A minibinder against a bacterial TIR domain protein

The starting design was a minibinder of 85 residues, with an opening loop followed by four helices. It sat against a Toll/interleukin-1 receptor (TIR) domain-containing protein from Pseudonocardiaceae. Nothing here was measured; every structure and every outcome was predicted.

The target: MRRIFLSYRIKDSVHATAAIAGLLAQHYGQDNVFRDRDSLPLGSVYPRRIRRELERADVVLAVIGPSWLTIKNRNGVRCLDDERDWVRTELRMAFEREMQVVPVLLDDTKLPDRALLPADIELLSLSMYWQVRHRTFESDVRGLIAELEGRPGTPPAESGPVQHNTATSGGNVYANQGGGDFTIHLNHGKPDERS

The starting design: RRRGGFNIPGMEDEEEYEALEERLEELVAEFMEEFGGLSEDVQVRLIVDFFLERSPEAFDLFLAVAVNAGRIRLARRVLEAKRAR

Modelled complex:
């Protein structure tokens, strides 16, 4: 059973994130969906709690609404430009731990350009995102769940132990050959290899 | 319309995106044929020049694919190599 860490900014998306968490909990169970309901306080950061919950998680969902990129702290500095920012800390640690991070873009929100992100979280701009729209909210979250269940790769064909490292994502298969070897197998973006 | 995707600058045309995926597959195959026997450390340095000389757009897609396959360290090292140029 997957464990989900929801990263979000309260002033940006608290209500949408709560609704997403509710649907995820119906599928994964409440104990497998982490969301900090009071991820706030001014100047406060809880690295030990973040680390503990990230150590339990299999995937991080970064919920990004209309003000996520641009919201400023009380000093007039963009929150993401503060090294102590809660959301920035969550994402930096997730990338340092080499965790899967999926941007969840609310409505018409665009994935931020790499140039607009601090370097410690710039990989967010390269992550495969998922869109959740208010008009099709439940369908979009169910589609996200289906994508998460398929993201480890396509089920491998019967083979010796060397081939058990294939992921179960539809069409995106990267064989681990050890050492300096790698193979990239592309998903062509076609909608139906899972249906 | 697919609800998920990658942010590749200027790639809203489905035909261009499919062509870019095909181009990336070709470039990866060429890279592995010529350099597949080298250590990852050496390959990381070669990836930047190899892709940027042939297709900067394919370089961006390469990074996105690597990140989403869980090769975060590889993607980070390649970006670091690009910045060091």
């Amino acid at each position: 059973m997957r464990r989900i860490f929801l990263s979000y900014r309260i002033k940006d998306s608290v209500h949408a994130t709560a609704a997403i968490a509710g649907l995820l909990a119906q599928h994964y169970g409440q104990d497998n969906v982490f969301r900090d309901r009071d991820s706030l306080p001014l100047g406060s950061v809880y690295p030990r709690r973040i680390r503990r919950e990230l150590e339990r998680a299999d995937v991080v969902l970064a919920v990004i609404g209309p003000s996520w990129l641009t919201i400023k702290n009380r000093n007039g500095v963009r929150c993401l430009d503060d090294e102590r920012d809660w959301v920035r800390t969550e994402l930096r640690m997730a990338f340092e731990r080499e965790m899967q991070v999926v941007p969840v873009l609310l409505d018409d929100t665009k994935l931020p350009d790499r140039a607009l992100l601090p370097a410690d979280i710039e990989l967010l701009s390269l992550s495969m995102y998922w869109q959740v729209r208010h008009r099709t909210f439940e369908s979009d979250v169910r589609g996200l769940i289906a994508e998460l269940e398929g993201r480890p790769g396509t089920p491998p064909a019967e083979s010796g132990p060397v081939q058990h490292n294939t992921a179960t994502s539809g069409g995106n298969v990267y064989a681990n050959q050890g050492g300096g070897d790698f193979t990239i197998h592309l998903n062509h973006g076609k909608p139906d290899e899972r249906s | 319309r697919r609800r998920g995707g990658f942010n590749i600058p200027g790639m809203e045309d489905e035909e261009e995106y499919e062509a870019l995926e095909e181009r990336l597959e070709e470039l990866v195959a060429e890279f592995m044929e010529e350099f597949g026997g080298l250590s990852e450390d050496v390959q990381v340095r070669l990836i930047v020049d190899f892709f940027l000389e042939r297709s900067p757009e394919a370089f961006d897609l390469f990074l996105a694919v690597a990140v989403n396959a869980g090769r975060i360290r590889l993607a980070r090292r390649v970006l670091e190599a690009k910045r060091a140029r």

The binder's opening loop made backbone hydrogen bonds with target Tyr129 and Gln131. Its first three helices gathered around target Phe182, Ile184 and Leu186. The third also met target Leu126, while the fourth lay against target Glu98 and Glu122. Each variant carried binder mutations made on the incumbent, the best design up to that point.

We begin with Glu25Val, in the first helix, where glutamate rested on target Leu186 and hydrogen-bonded to His188. Predicted binding held steady, and the starting design remained the incumbent. Valine only grazed Leu186, suggesting that the hydrogen bond was dispensable.

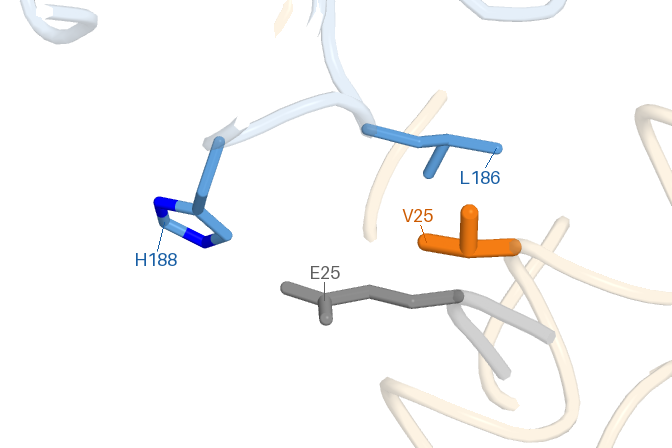
Glu25Val beside target Leu186 and His188, with the old side chain gray, the new one orange and target residues blue. Only one of the repeated predictions is pictured each time, with dashes for its possible hydrogen bonds; only those that persist from model to model count as bonds in the text.

Gly5Leu + Asn68Gly changed a loop glycine bonded to the backbone of target Tyr129 and a third-helix asparagine bonded to target Arg151 and the backbone of Leu126 and Met128. This variant was predicted to bind far more weakly and was dropped. No reliable placement emerged. Disrupted hydrogen bonding was a plausible cause, though either mutation could have been responsible.

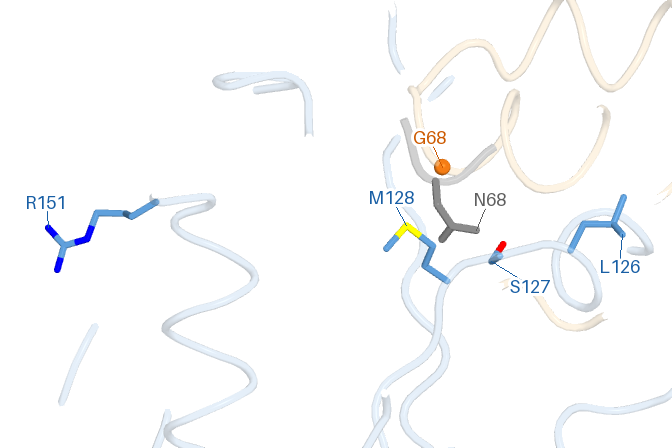
Asn68Gly with target Leu126, Ser127, Met128 and Arg151.

Arg71Tyr altered the loop before the fourth helix, where arginine brushed target Asp181 and Phe182. Put simply, the binder was expected to stick just as before, and the incumbent stayed. Tyrosine settled against target Ala175, but the binder shifted, and gains and losses perhaps cancelled.

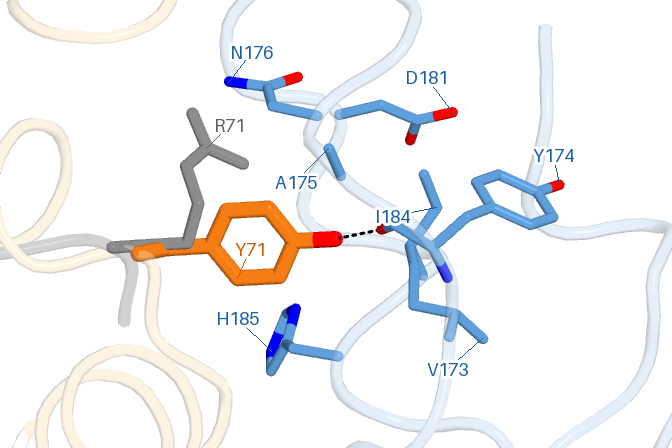
Arg71Tyr near target Tyr174, Ala175 and Asp181.

Glu40Leu replaced a second-helix glutamate that lay against target Gly180. Introducing it left predicted binding intact, and it was not kept. Leucine met target Phe182, a reasonable hydrophobic pairing that brought no evident net benefit.

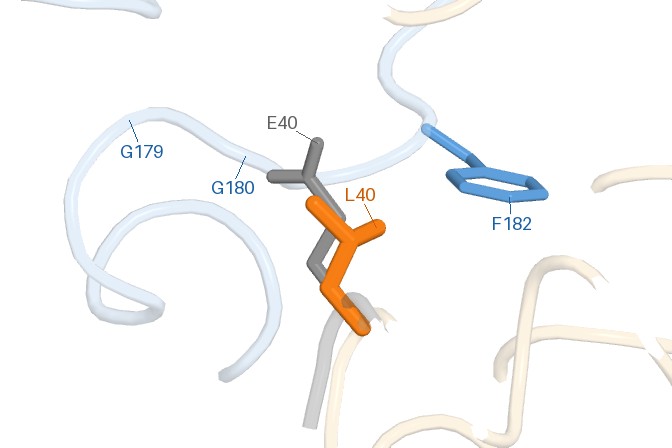
Glu40Leu with target Gly179, Gly180 and Phe182.

Ile72Pro came at the start of the fourth helix, where isoleucine touched target Glu98. The complex was predicted to form more readily, and this variant became the incumbent. Proline touched both Glu98 and Phe95 of the target, while binder Arg73 gained a hydrogen bond to the backbone of target Glu96. Proline often suits a helix's first turn, and it may have steadied its neighbour.

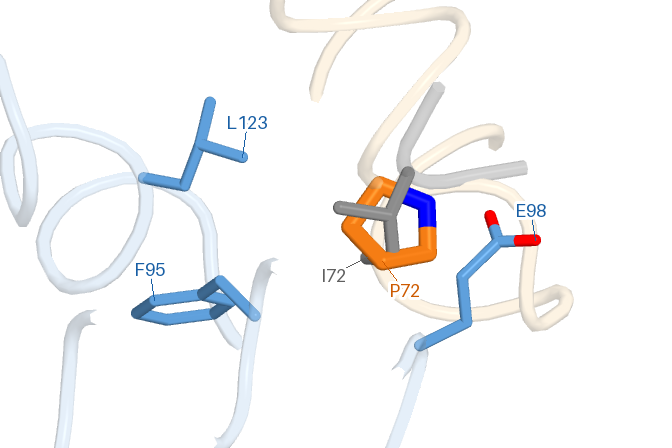
Ile72Pro with target Phe95, Glu98 and Leu123.

Arg3Lys + Arg71Pro changed two loop arginines. Arg3 lay against target Trp130, bonded to the Gln131 backbone and formed a salt bridge with Asp140, while Arg71 skimmed target Glu98 and Phe182. Predicted binding deteriorated sharply, and the pair was discarded. Lysine kept only the Gln131 contacts, proline grazed Glu98, and binder Arg73 lost its hydrogen bonds to target Glu96 and Glu98. Losses at either site could have mattered.

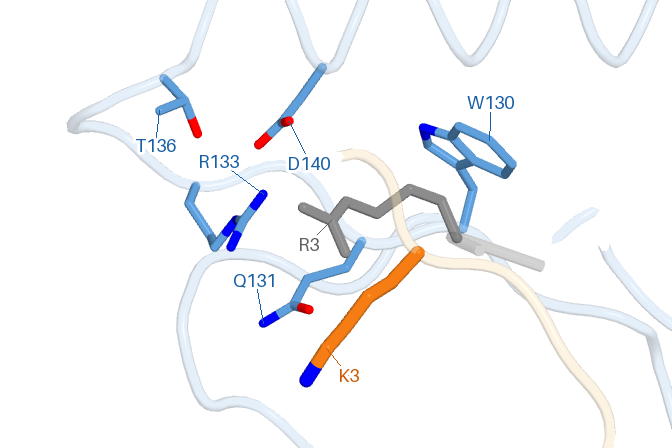
Arg3Lys with target Trp130, Gln131, Arg133 and Asp140.

Glu14Met + Leu79Tyr replaced a first-helix glutamate touching target Pro191 and a fourth-helix leucine touching target Arg114 and Glu122. The modelled binder bound far more weakly, so neither was retained. Methionine found no lasting partner. Tyrosine added a hydrogen bond to Glu122, but the binder moved, and its Val65 and Val67 lost contact with target Ile184 and Leu126, respectively. That lost packing may have outweighed the new bond.

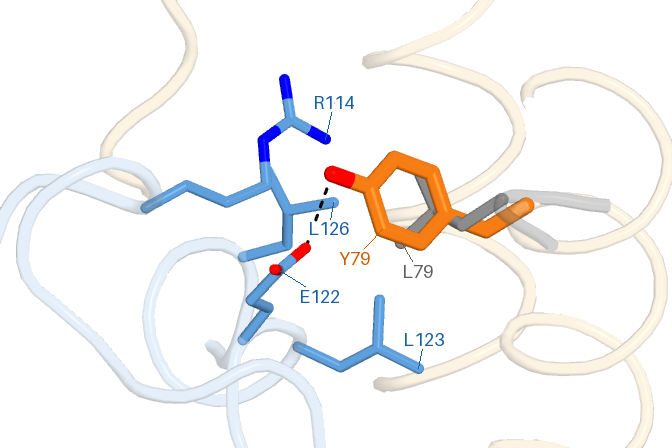
Leu79Tyr with target Arg114, Glu122, Leu123 and Leu126.

Arg71Asn returned to the arginine that lightly touched target Glu98 and Phe182. The binder was expected to stick much less tightly, and arginine stayed. Asparagine hydrogen-bonded to target Gln177, while binder Arg73 let go of target Glu96 and Glu98. Since tyrosine had been tolerated here before Pro72 arrived, the trouble probably lay in this rearrangement more than in any strict need for arginine.

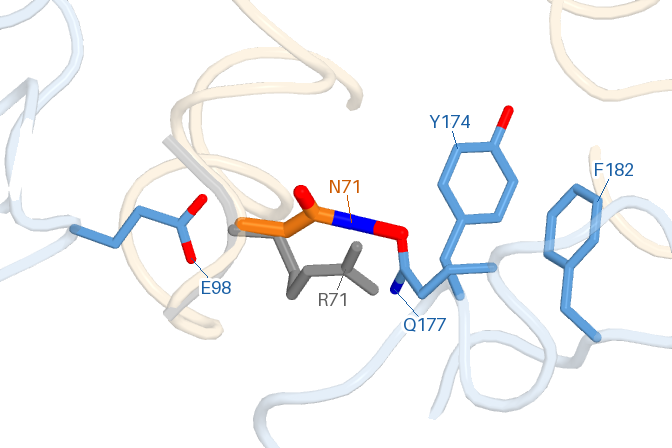
Arg71Asn with target Glu98, Tyr174, Gln177 and Phe182.

Leu24His changed a first-helix leucine nestled against target Leu186. Introducing it lowered predicted binding greatly, and it was set aside. Histidine made no stable contact, and binder Arg3 and Val65 lost target Asp140 and Ile184, respectively. A polar ring probably suited this hydrophobic spot poorly.

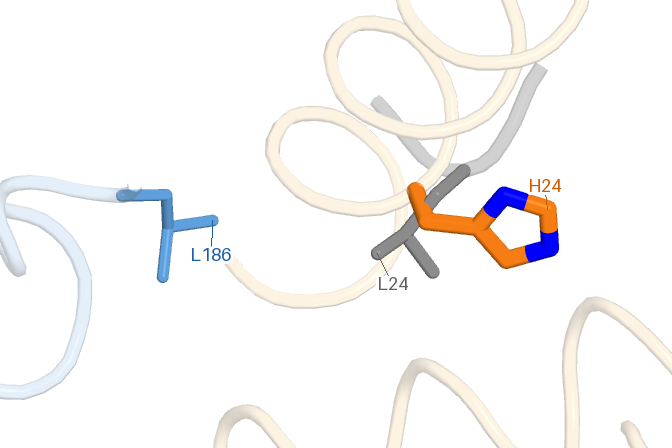
Leu24His beside target Leu186.

Ala66Arg enlarged a third-helix residue that had no regular contact with the target. The complex was predicted to form less readily, leaving the incumbent in place. Arginine bonded to the backbone of target Asp181, Phe182 and Ile184. Meanwhile the binder's opening loop rearranged, with Phe6 gaining contacts and Arg3 losing them. These exchanges did not clearly explain the decline.

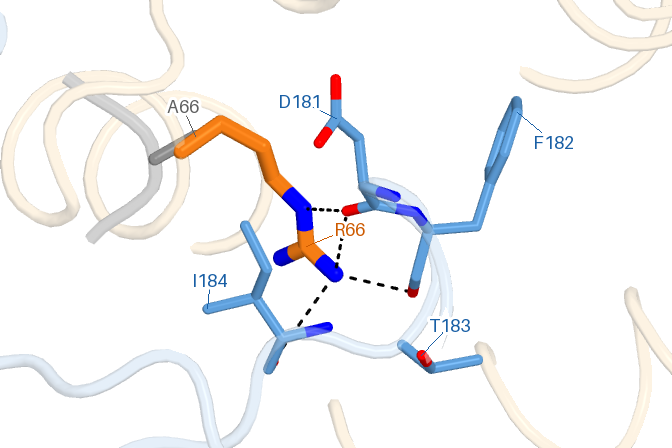
Ala66Arg with target Asp181, Phe182, Thr183 and Ile184.

Arg3Val + Val67Ser removed the loop arginine that engaged target Trp130, Gln131 and Asp140, along with a third-helix valine seated on target Leu123 and Leu126. Computed binding deteriorated severely, and both were rejected. The binder could not be placed with confidence. Serine would be a poor partner for two leucines, but its effect could not be separated from the loss of arginine.

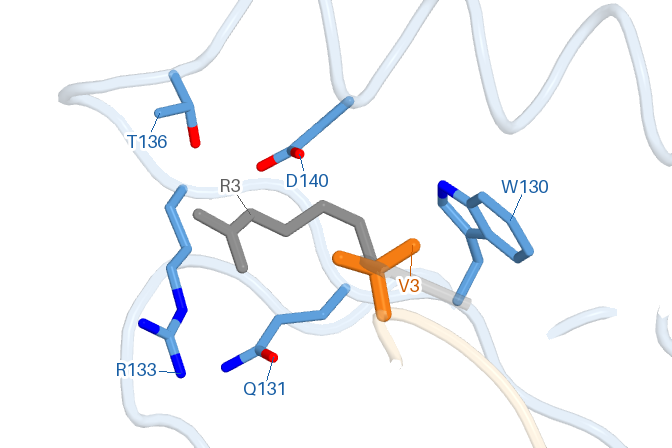
Arg3Val with target Trp130, Gln131, Arg133 and Asp140.

Gly4Ile added a side chain to the opening loop, where glycine scarcely reached target Tyr129 and Trp130. This variant was predicted to bind about as strongly as the incumbent, which stood. Isoleucine rested against target Met128, Trp130 and Glu147, a gain perhaps offset by binder Arg3 losing its packing against target Asp140.

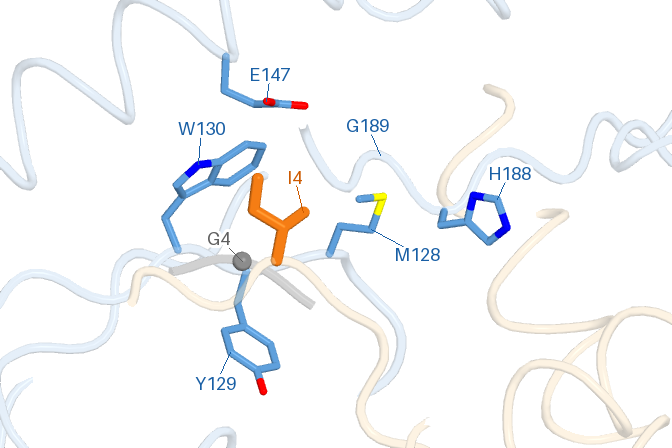
Gly4Ile with target Met128, Tyr129, Trp130 and Glu147.

Asp60Glu + Ala64Ile lay in the third helix, where aspartate formed a salt bridge with target Arg114 and alanine touched target Leu126. The binder was expected to stick more tightly, and it became the incumbent. Both new residues kept the same partners. A longer acid may have reached the arginine more comfortably, or isoleucine may have covered the leucine better, but neither was tested alone.

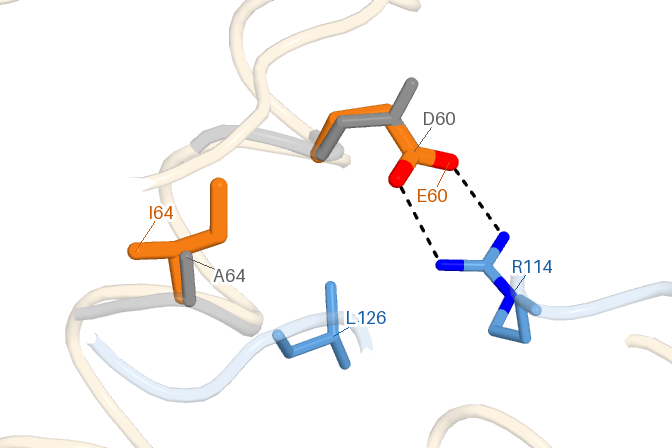
Asp60Glu + Ala64Ile with target Arg114 and Leu126.

Phe62Tyr added a hydroxyl to a third-helix ring that had initially touched target Phe182 and Ile184 but by now had no persistent target contact. The complex was predicted to form more readily, and the mutation was carried forward. Tyrosine had no persistent contact either. The binder shifted, its Phe6 settling against target Val102, Trp130 and Glu147 as its Arg3 left Trp130 and Gln131. The benefit seemed indirect, although a similar exchange had accompanied the decline with Ala66Arg, so the cause remained uncertain.

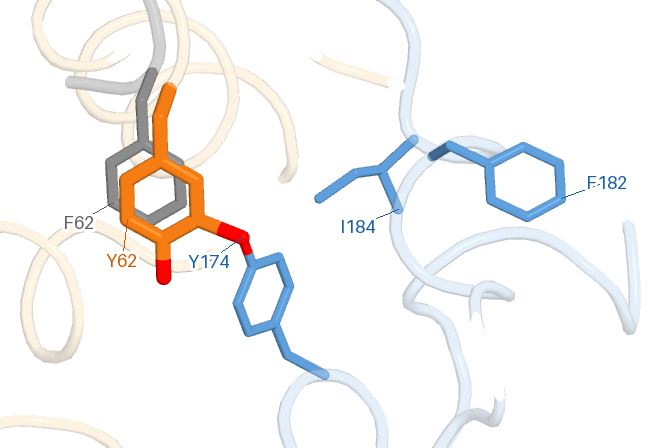
Phe62Tyr with target Tyr174, Phe182 and Ile184.

Asn7Ile + Glu25Arg changed a loop asparagine bonded to the backbone of target Tyr129 and the first-helix glutamate, now without a steady partner. Introducing them left predicted binding essentially intact, and the incumbent remained. Isoleucine preserved the packing and backbone pairing with Tyr129, while arginine only brushed target Leu186 and Asn187. The asparagine side chain therefore appeared replaceable.

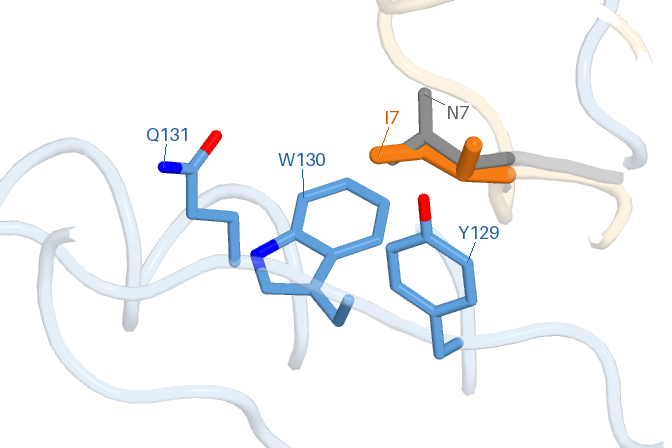
Asn7Ile with target Tyr129, Trp130 and Gln131.

Pro9Glu replaced a loop proline tucked among target Leu111, Leu126, Ser127, Met128 and Tyr129. The modelled binder bound more weakly, and proline was kept. Glutamate held no lasting contact, and binder Phe6 gave up its newer contacts as Arg3 returned to target Trp130, Gln131 and Asp140. A charge probably fitted badly into the largely hydrophobic site that proline had occupied.

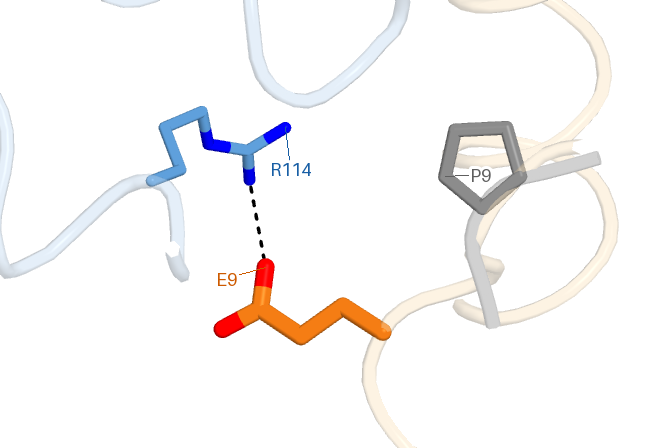
Pro9Glu with target Arg114, the old binder laid onto the new pose.

The best design overall carried Asp60Glu + Phe62Tyr + Ala64Ile + Ile72Pro. It was predicted to bind far better than the start, and its interface was modelled with confidence.

Its sequence: RRRGGFNIPGMEDEEEYEALEERLEELVAEFMEEFGGLSEDVQVRLIVDFFLERSPEAFELYLIVAVNAGRPRLARRVLEAKRAR

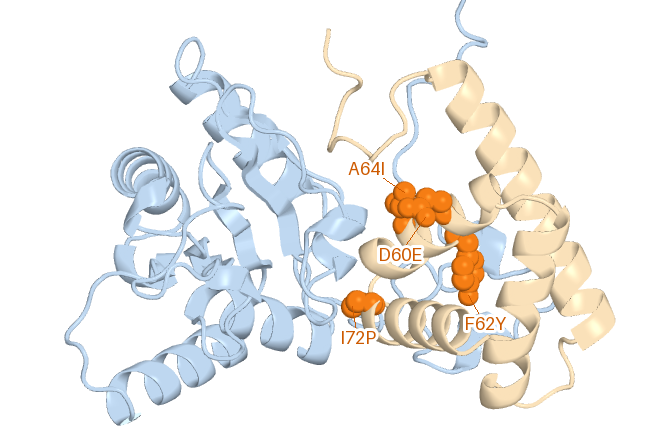
The whole final complex, with the target pale blue, the binder pale orange and side chains that differ from the start as orange spheres.

So what did this target want? The predictions favored hydrophobic side chains at binder positions 63, 64 and 67 around target Leu126, with binder Asn68 bonding to the adjacent target backbone and Val65 meeting target Ile184 and Leu186. In the binder's opening loop, they favored an aromatic Phe6 against target Trp130, backbone pairing from position 7 to target Tyr129, and a compact, nonpolar Pro9. Binder Pro72 and Arg73 held the region around target Glu98, while binder Glu60 and Arg83 met opposite charges on target Arg114 and Glu122. Tyrosine was preferred at position 62, apparently indirectly.

The predictions argued against glutamate at binder position 9, histidine at 24, arginine at 66 and asparagine at 71. They also counselled caution at positions 3, 5, 14, 67, 68 and 79, although those were changed only in pairs. Above all, they favored preserving the hydrophobic packing and backbone bonds, since a new hydrogen bond often came with losses elsewhere.